# Fitting a minibinder to an endonuclease

The binder in this study covers two patches on an endonuclease. One is a group of β-strands and adjoining loops, where aromatic, aliphatic and charged side chains lie beside exposed backbone. The other is helical and presents a tryptophan, an arginine and an alanine.

Target sequence: MQPNEIWKDIQGYEGLYQVSTLGRVRSLDRLIKSRYGNFRKITGKIIKPNKIWSGYLRISLWKQQQVEYKSLHRLVAETFIPNPQNLPCVNHKDEVKSNNSVSNLEWCTWRYNANYGTRNERFSKKKINHPKMSKAVVQCREDGTLISTFESAKEAERQTGINNANIISCCIGRRSFLTAGGYKWRYKNE

Starting minibinder, 63 residues: MIIKVRLEAVLRHKGREIRVTTEFNFDEDLDEEDQLLQRQQFVEEILAFRENIFDSFKHLLNQ

Structure prediction before any mutation:
């Protein structure tokens, strides 16, 4: 339990917005100029974050007729957690993307962040070739006709020369990765 | 080397204008596997930006 919530100005938005150690963002009291030349007071409030498709929270910051959306977990980490090694990613220790308390966040590498959610599956790898850990992939023509099945994306790369990372991107259904090597790919039984 | 990618949309309604922005850092010095992870994240940023545009459009209509 943190005894007190600590608030700091958001860089570039000093006097406008603050972020807290509990992952909250507030707007501050401020004056804005009306079209008639006099000032209107805007009262500060706690800002409700937006949840995006991936489950991460984003916050909207308004300044001079512009709105900038910022990643909430990164904003908290950048404000409160030193990053002397200049690591690129912020990980949620409890794997709950809405828990942006500073105690739940850590700077990390791309590899660490990508593999964190599969950690228990990797430890379960002592059961070698567990179907969920080594998902078979299916190579298809663009019309959907089955060509080959491989025991993994790595095995498909060994036999076809097609980059396994691109094969995986097709299998997970990212819209910009419709094909790899001229073929459609999907996980077996998906 | 870090490449900064700025996404921007300009929304106009009844003489009012809102500029919607987000920024993504793109590291060009990553190995192949990390480049894939970064490209996947870039796609996520584009999809999030689409949602941000719709949210800001609602905001513009309420002004």
């Amino acid at each position: 339990m943190q005894p007190n919530e600590i608030w700091k100005d958001i860089q570039g938005y000093e006097g406008l917005y603050q972020v807290s150690t509990l992952g909250r963002v507030r707007s501050l009291d401020r004056l804005i100029k009306s079209r008639y030349g006099n000032f209107r007071k805007i009262t500060g409030k706690i800002i409700k974050p937006n949840k995006i498709w991936s489950g991460y929270l984003r916050i909207s910051l308004w300044k001079q007729q512009q709105v900038e959306y910022k990643s909430l977990h990164r904003l908290v980490a950048e404000t409160f957690i030193p990053n002397p090694q200049n690591l690129p990613c912020v990980n949620h220790k409890d794997e709950v993307k809405s828990n942006n308390s500073v105690s739940n966040l850590e700077w990390c590498t791309w590899r660490y962040n990508a593999n964190y959610g599969t950690r228990n599956e990797r430890f379960s790898k002592k059961k070698i070739n567990h179907p969920k850990m080594s998902k078979a992939v299916v190579q298809c023509r663009e019309d959907g006709t089955l060509i080959s099945t491989f025991e993994s994306a790595k095995e498909a790369e060994r036999q076809t020369g097609i980059n396994n990372a691109n094969i995986i991107s097709c299998c997970i259904g990212r819209r910009s990765f419709l094909t790899a090597g001229g073929y459609k790919w999907r996980y077996k039984n998906e | 080397m870090i490449i900064k990618v700025r996404l921007e949309a300009v929304l106009r309604h009844k003489g009012r204008e809102i500029r919607v922005t987000t920024e993504f850092n793109f590291d060009e010095d990553l190995d192949e596997e990390d480049q894939l992870l970064q490209r996947q994240q870039f796609v996520e940023e584009i999809l999030a930006f689409r949602e941000n545009i719709f949210d800001s459009f609602k905001h513009l209509l309420n002004q």

All structures are predicted, and every change in binding is a model's assessment of those structures, with nothing measured. Each trial mutates the current lead, the best design so far, and is compared with it. The first lead is the starting design, which the model cannot place on the target with confidence.

## Trial 1: R16M and E33D

Together, R16M in the binder's second strand and E33D in its helix give a predicted loss. One removes a positive charge and the other shortens an acidic side chain. Neither design docks reliably, so contacts cannot explain the result, and the pair is dropped.

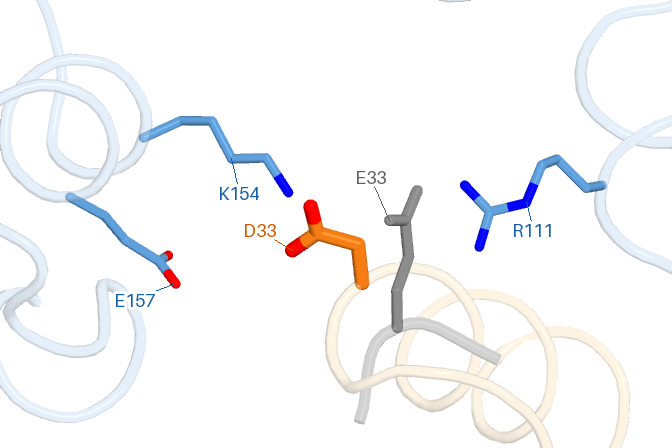
E33D is shown with the old side chain in gray, the new one in orange, and target Arg111, Lys154 and Glu157 in blue. In every panel, a dashed line is a polar contact in that particular model; some don't hold up in repeat predictions, and the text doesn't count them.

## Trial 2: D31V and E33Q

The variant carrying D31V in a loop and E33Q in the helix ranks lower and is set aside. It has lost two negative charges, but its placement is too uncertain to show whether either matters.

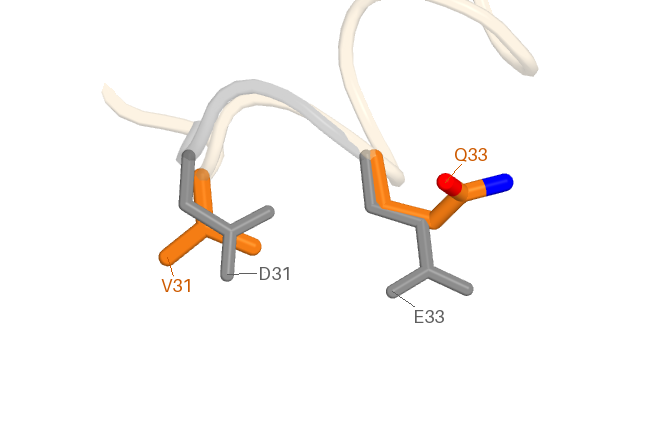
D31V and E33Q are shown with the old binder overlaid on the new pose and no target residue near enough to draw.

## Trial 3: A48G

A48G leaves predicted binding about the same and is not kept. Glycine generally makes a helix more flexible, but no dependable binding mode is available to reveal any effect on the interface.

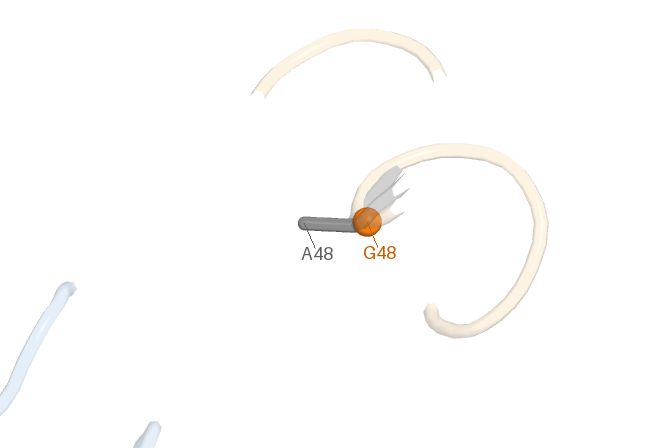
A48G is shown with the old binder overlaid on the new pose and no target residue within drawing range.

## Trial 4: V20L and Q38I

V20L and Q38I are jointly expected to hurt. The first enlarges a hydrophobic side chain on the second strand, and the second replaces a polar helix residue with a nonpolar one. Docking stays unresolved, leaving the cause unknown, and both are discarded.

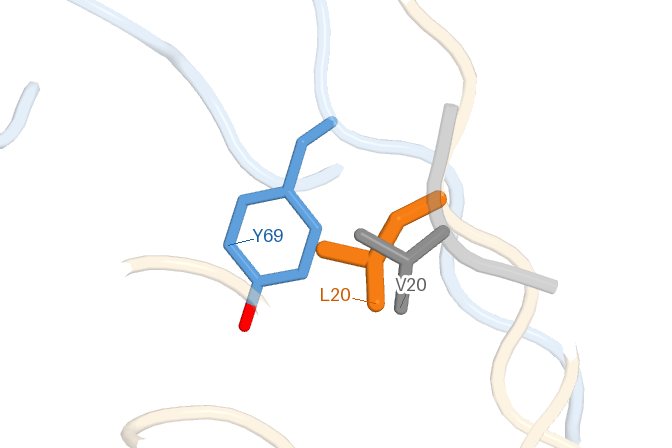
V20L appears with target Tyr69, the old binder superimposed on the new pose.

## Trial 5: L37I

With L37I, the design is less likely to bind, by the model, and the lead stands. Isoleucine branches closer to the backbone and usually suits helices less well than leucine. That may contribute, though there are no trustworthy contacts to consult.

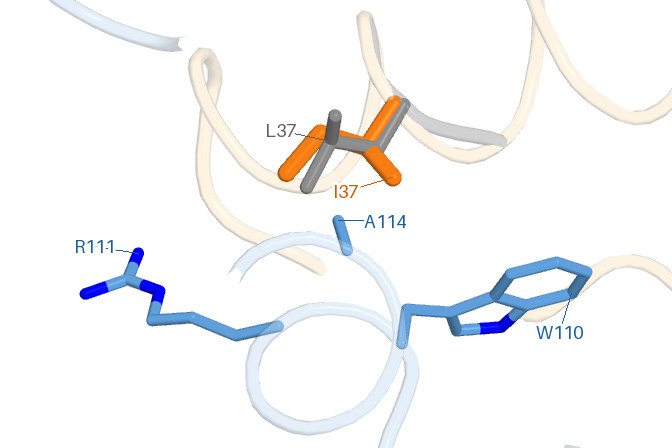
L37I appears with target Trp110, Arg111 and Ala114, the old binder superimposed on the new pose.

## Trial 6: L30E

L30E weakens predicted binding and is dropped. It trades a hydrophobic loop residue for a charged one, but with neither design firmly located on the target, the reason remains open.

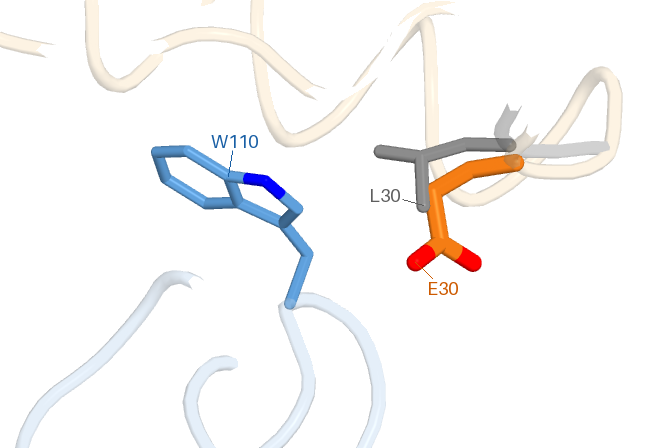
L30E appears with target Trp110, the old binder superimposed on the new pose.

## Trial 7: N25D and S56A

Together, N25D and S56A give a predicted gain, and the variant becomes the current lead. The binder now adopts a definite pose. Its Ala56, in the helix, makes a backbone hydrogen bond to target Tyr69, while its Asp25, in the second strand, has no consistent partner on the target.

Alanine favors helices more than serine does and may steady the backbone that meets the tyrosine. Because the mutations arrive together, however, neither can be credited alone.

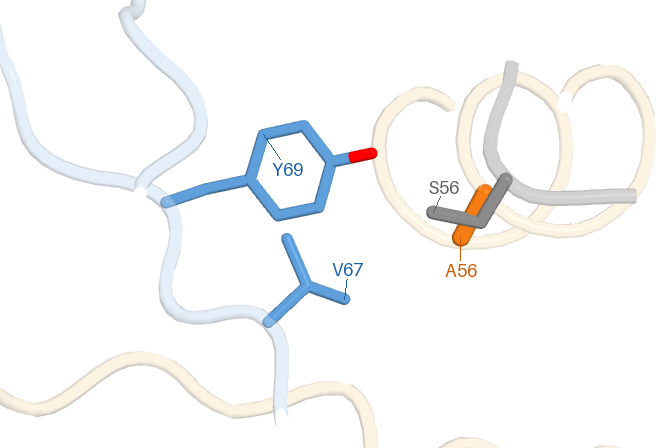
S56A is shown with target Val67 and Tyr69.

## Trial 8: E44M

E44M ranks about level with the current lead and is not adopted. In the binder's helix, Glu44 only grazes target Ser54, whereas methionine rests against target Trp53. Methionine generally pairs well with aromatic rings, yet this contact brings no clear predicted benefit.

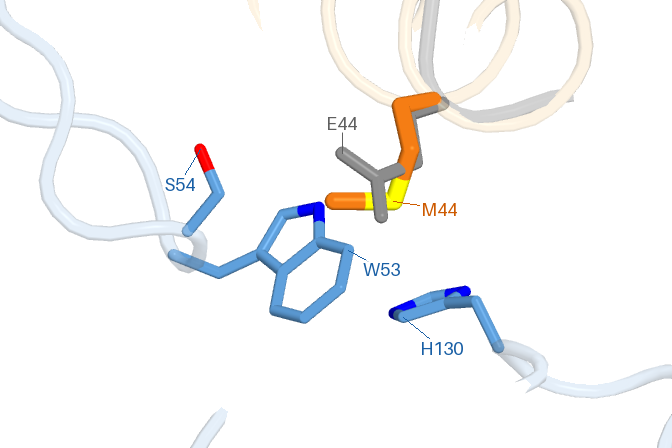
E44M appears with target Trp53, Ser54 and His130, the old binder superimposed on the new pose.

## Trial 9: I18L

I18L is expected to help, and it joins N25D and S56A in the lead. On the binder's second strand, Ile18 lies against target Trp62. Leucine keeps that contact and also reaches target Gln66 and Val67. The two side chains are isomers, so the advantage probably comes from shape, with the more distant branch fitting this surface better.

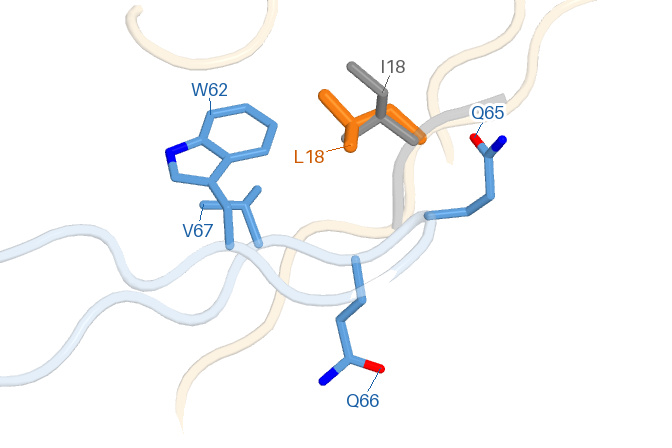
I18L appears with target Trp62, Gln65, Gln66 and Val67, the old binder superimposed on the new pose.

## Trial 10: N52W

N52W produces a large predicted loss and is rejected. Asn52 of the binder's helix nestles against target Tyr69 and hydrogen-bonds to it through the backbone. With tryptophan there, the model no longer settles on a pose, suggesting that the bulky ring cannot be accommodated.

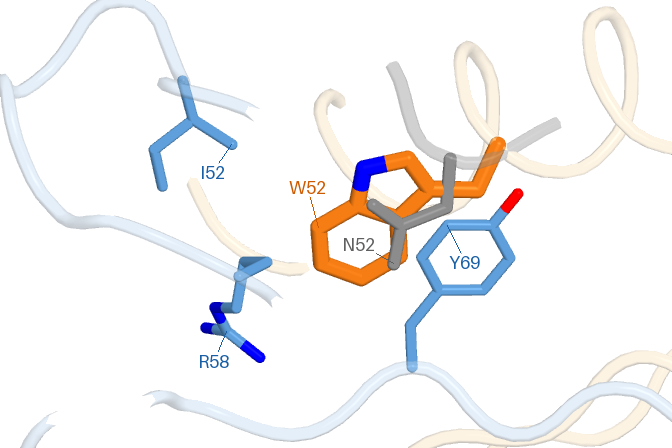
N52W is shown with target Ile52, Arg58 and Tyr69.

## Trial 11: Q38S

Q38S ranks far lower, leaving the lead unchanged. Both glutamine and serine touch target Trp110 from the helix, but the binder shifts. Its Phe24 now meets that tryptophan, and its Asp34 hydrogen-bonds to the backbone of target Arg111. The shorter side chain may require a less favorable overall fit, although the added contacts do not themselves explain the decline.

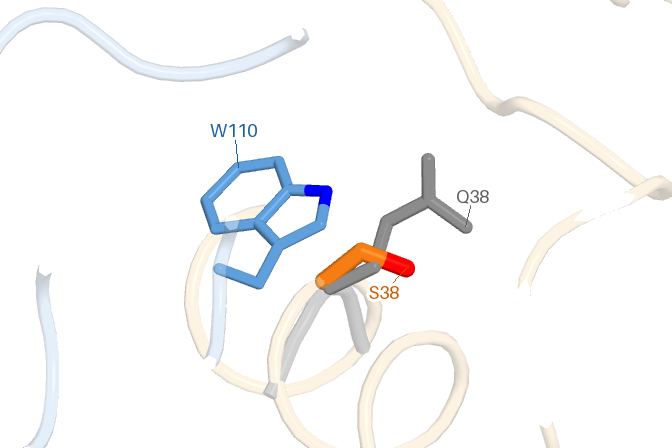
Q38S appears with target Trp110, the old binder superimposed on the new pose.

## Trial 12: A48T

Predicted binding is weaker with A48T, which is not retained. Ala48 of the binder's helix just brushes target Ile52 and Arg58. Threonine presses against that isoleucine and hydrogen-bonds to target Trp53, but binder Glu51 loses its own contact with the isoleucine. The larger residue plausibly displaces a more useful neighbor.

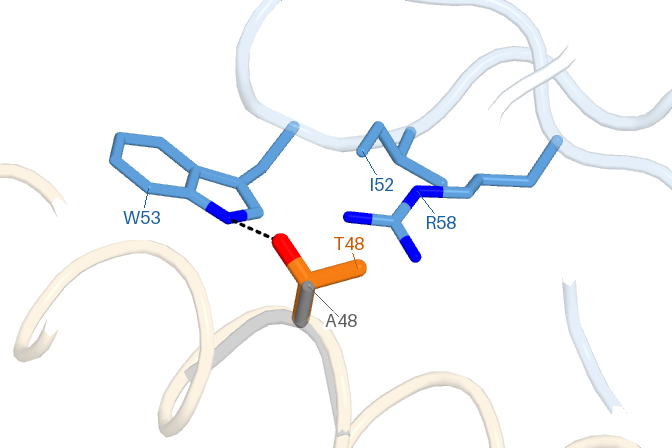
A48T appears with target Ile52, Trp53 and Arg58, the old binder superimposed on the new pose.

## Trial 13: L37M and E44T

The helix mutations L37M and E44T make the design much less likely to bind, by the model, and both are dropped. Binder Leu37 touches target Trp110, Arg111 and Ala114, whereas methionine misses the arginine. Binder Thr44 picks up target Trp53, where glutamate has no stable contact in the current lead, and the pose moves. A poorer fit on the helical patch is a reasonable inference, but the two effects cannot be separated.

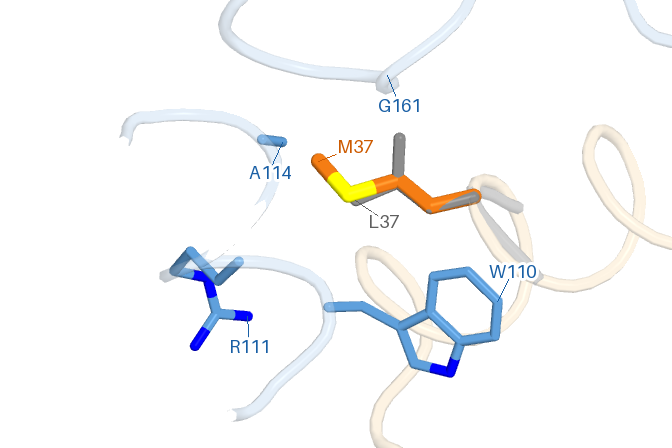
L37M appears with target Trp110, Arg111, Ala114 and Gly161, the old binder superimposed on the new pose.

## Trial 14: T21D and E51K

Combining T21D with E51K is expected to hurt greatly, so the lead stands. Thr21 of the binder's second strand pairs its backbone with target Val67 and Tyr69, and both touches and hydrogen-bonds to target Gln66. From the helix, binder Glu51 lies across target Ile52 and Trp53 and hydrogen-bonds to the latter's backbone.

The variant cannot be placed reliably. Aspartate is a poor strand former, and lysine's side chain cannot accept a hydrogen bond as glutamate's does, so either mutation could be responsible.

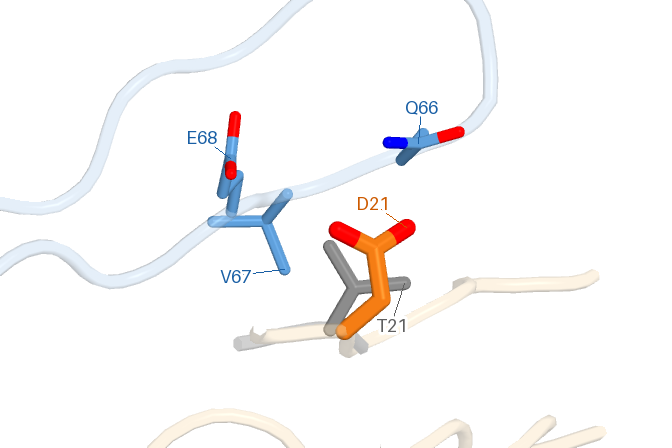
T21D appears with target Gln66, Val67 and Glu68, the variant superimposed on the earlier design's pose.

## Trial 15: E33G and E51R

E33G and E51R, both in the helix, give far weaker predicted binding and are discarded. Binder Glu33 lies against target Arg111 in a salt bridge, while binder Glu51 holds target Ile52 and Trp53. Neither replacement keeps a lasting contact. As the binder moves, its Leu37 leaves target Trp110 and Ala114, and its Asn52 loses the backbone hydrogen bond to target Tyr69. The glutamates may anchor the helix at separate patches, though their individual shares are unknown.

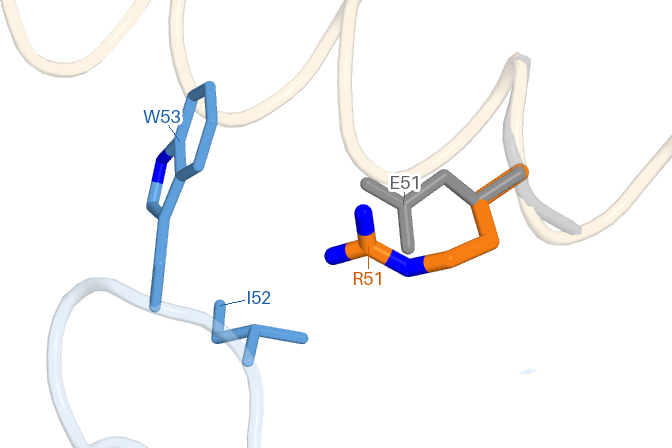
E51R appears with target Ile52 and Trp53, the old binder superimposed on the new pose.

## Trial 16: N52D

N52D produces a large predicted gain and enters the lead. Binder Asp52 still rests on target Tyr69, without asparagine's backbone hydrogen bond, and forms a salt bridge with target Arg58. That arginine also gains a hydrogen bond from binder Thr22 and closer contact with binder Ala48. Elsewhere, binder Asp55 meets target Asn50, while binder Asp34 gives up its packing against target Arg111.

Aspartate adds charge with almost no change in size. Unlike tryptophan, it appears to fit the available space while complementing the arginine.

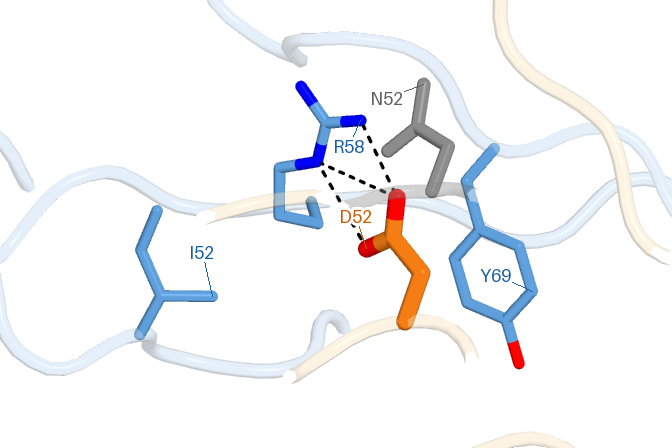
N52D is shown with target Ile52, Arg58 and Tyr69.

## The final design: I18L, N25D, N52D and S56A

The best design overall carries these four mutations, ranks far higher than the start, and has a confidently predicted interface.

Final sequence: MIIKVRLEAVLRHKGRELRVTTEFDFDEDLDEEDQLLQRQQFVEEILAFREDIFDAFKHLLNQ

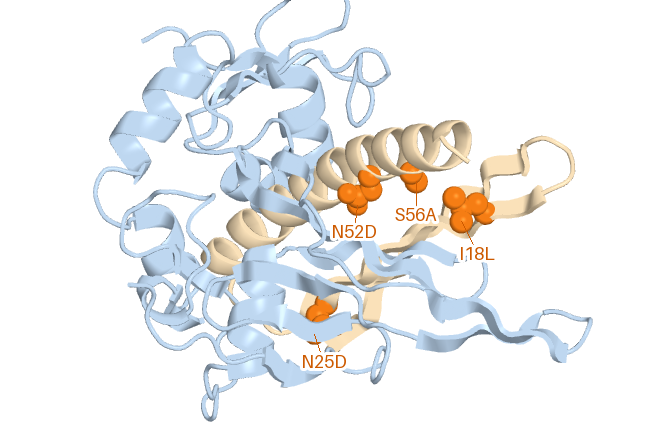
The whole complex shows the target in pale blue and the binder in pale orange, with side chains that differ from the start as orange spheres.

## What this target wants from a binder

The predictions favor a strand paired with the target's own, supported by a helix spanning both patches. Binder Arg19 and Thr21 supply backbone hydrogen bonds along target Gln65, Val67 and Tyr69. Beside them, hydrophobic binder residues cover the surface, with Leu18 on target Trp62 and Val20 and Ala56 on target Tyr69.

Around target Arg58, the clearest preference is for a compact acid at binder position 52, accompanied by binder Glu45, Thr22 and a small Ala48. Binder Glu51 offers both packing and a hydrogen-bond acceptor at target Ile52 and Trp53. On the helical patch, binder Leu30, Leu37, Gln38 and Gln41 surround target Trp110, while binder Asp31, Glu33 and Asp34 form salt bridges with target Arg111.

In the binder, the predictions disfavor a bulky ring at 52, serine at 38 and threonine at 48. Positive charge at 51, aspartate at 21, methionine at 37 and replacement of Glu33 also look unfavorable, although that evidence comes only from paired mutations. Extra contacts alone do not ensure a predicted gain, especially when they disturb a neighbor or shift the pose.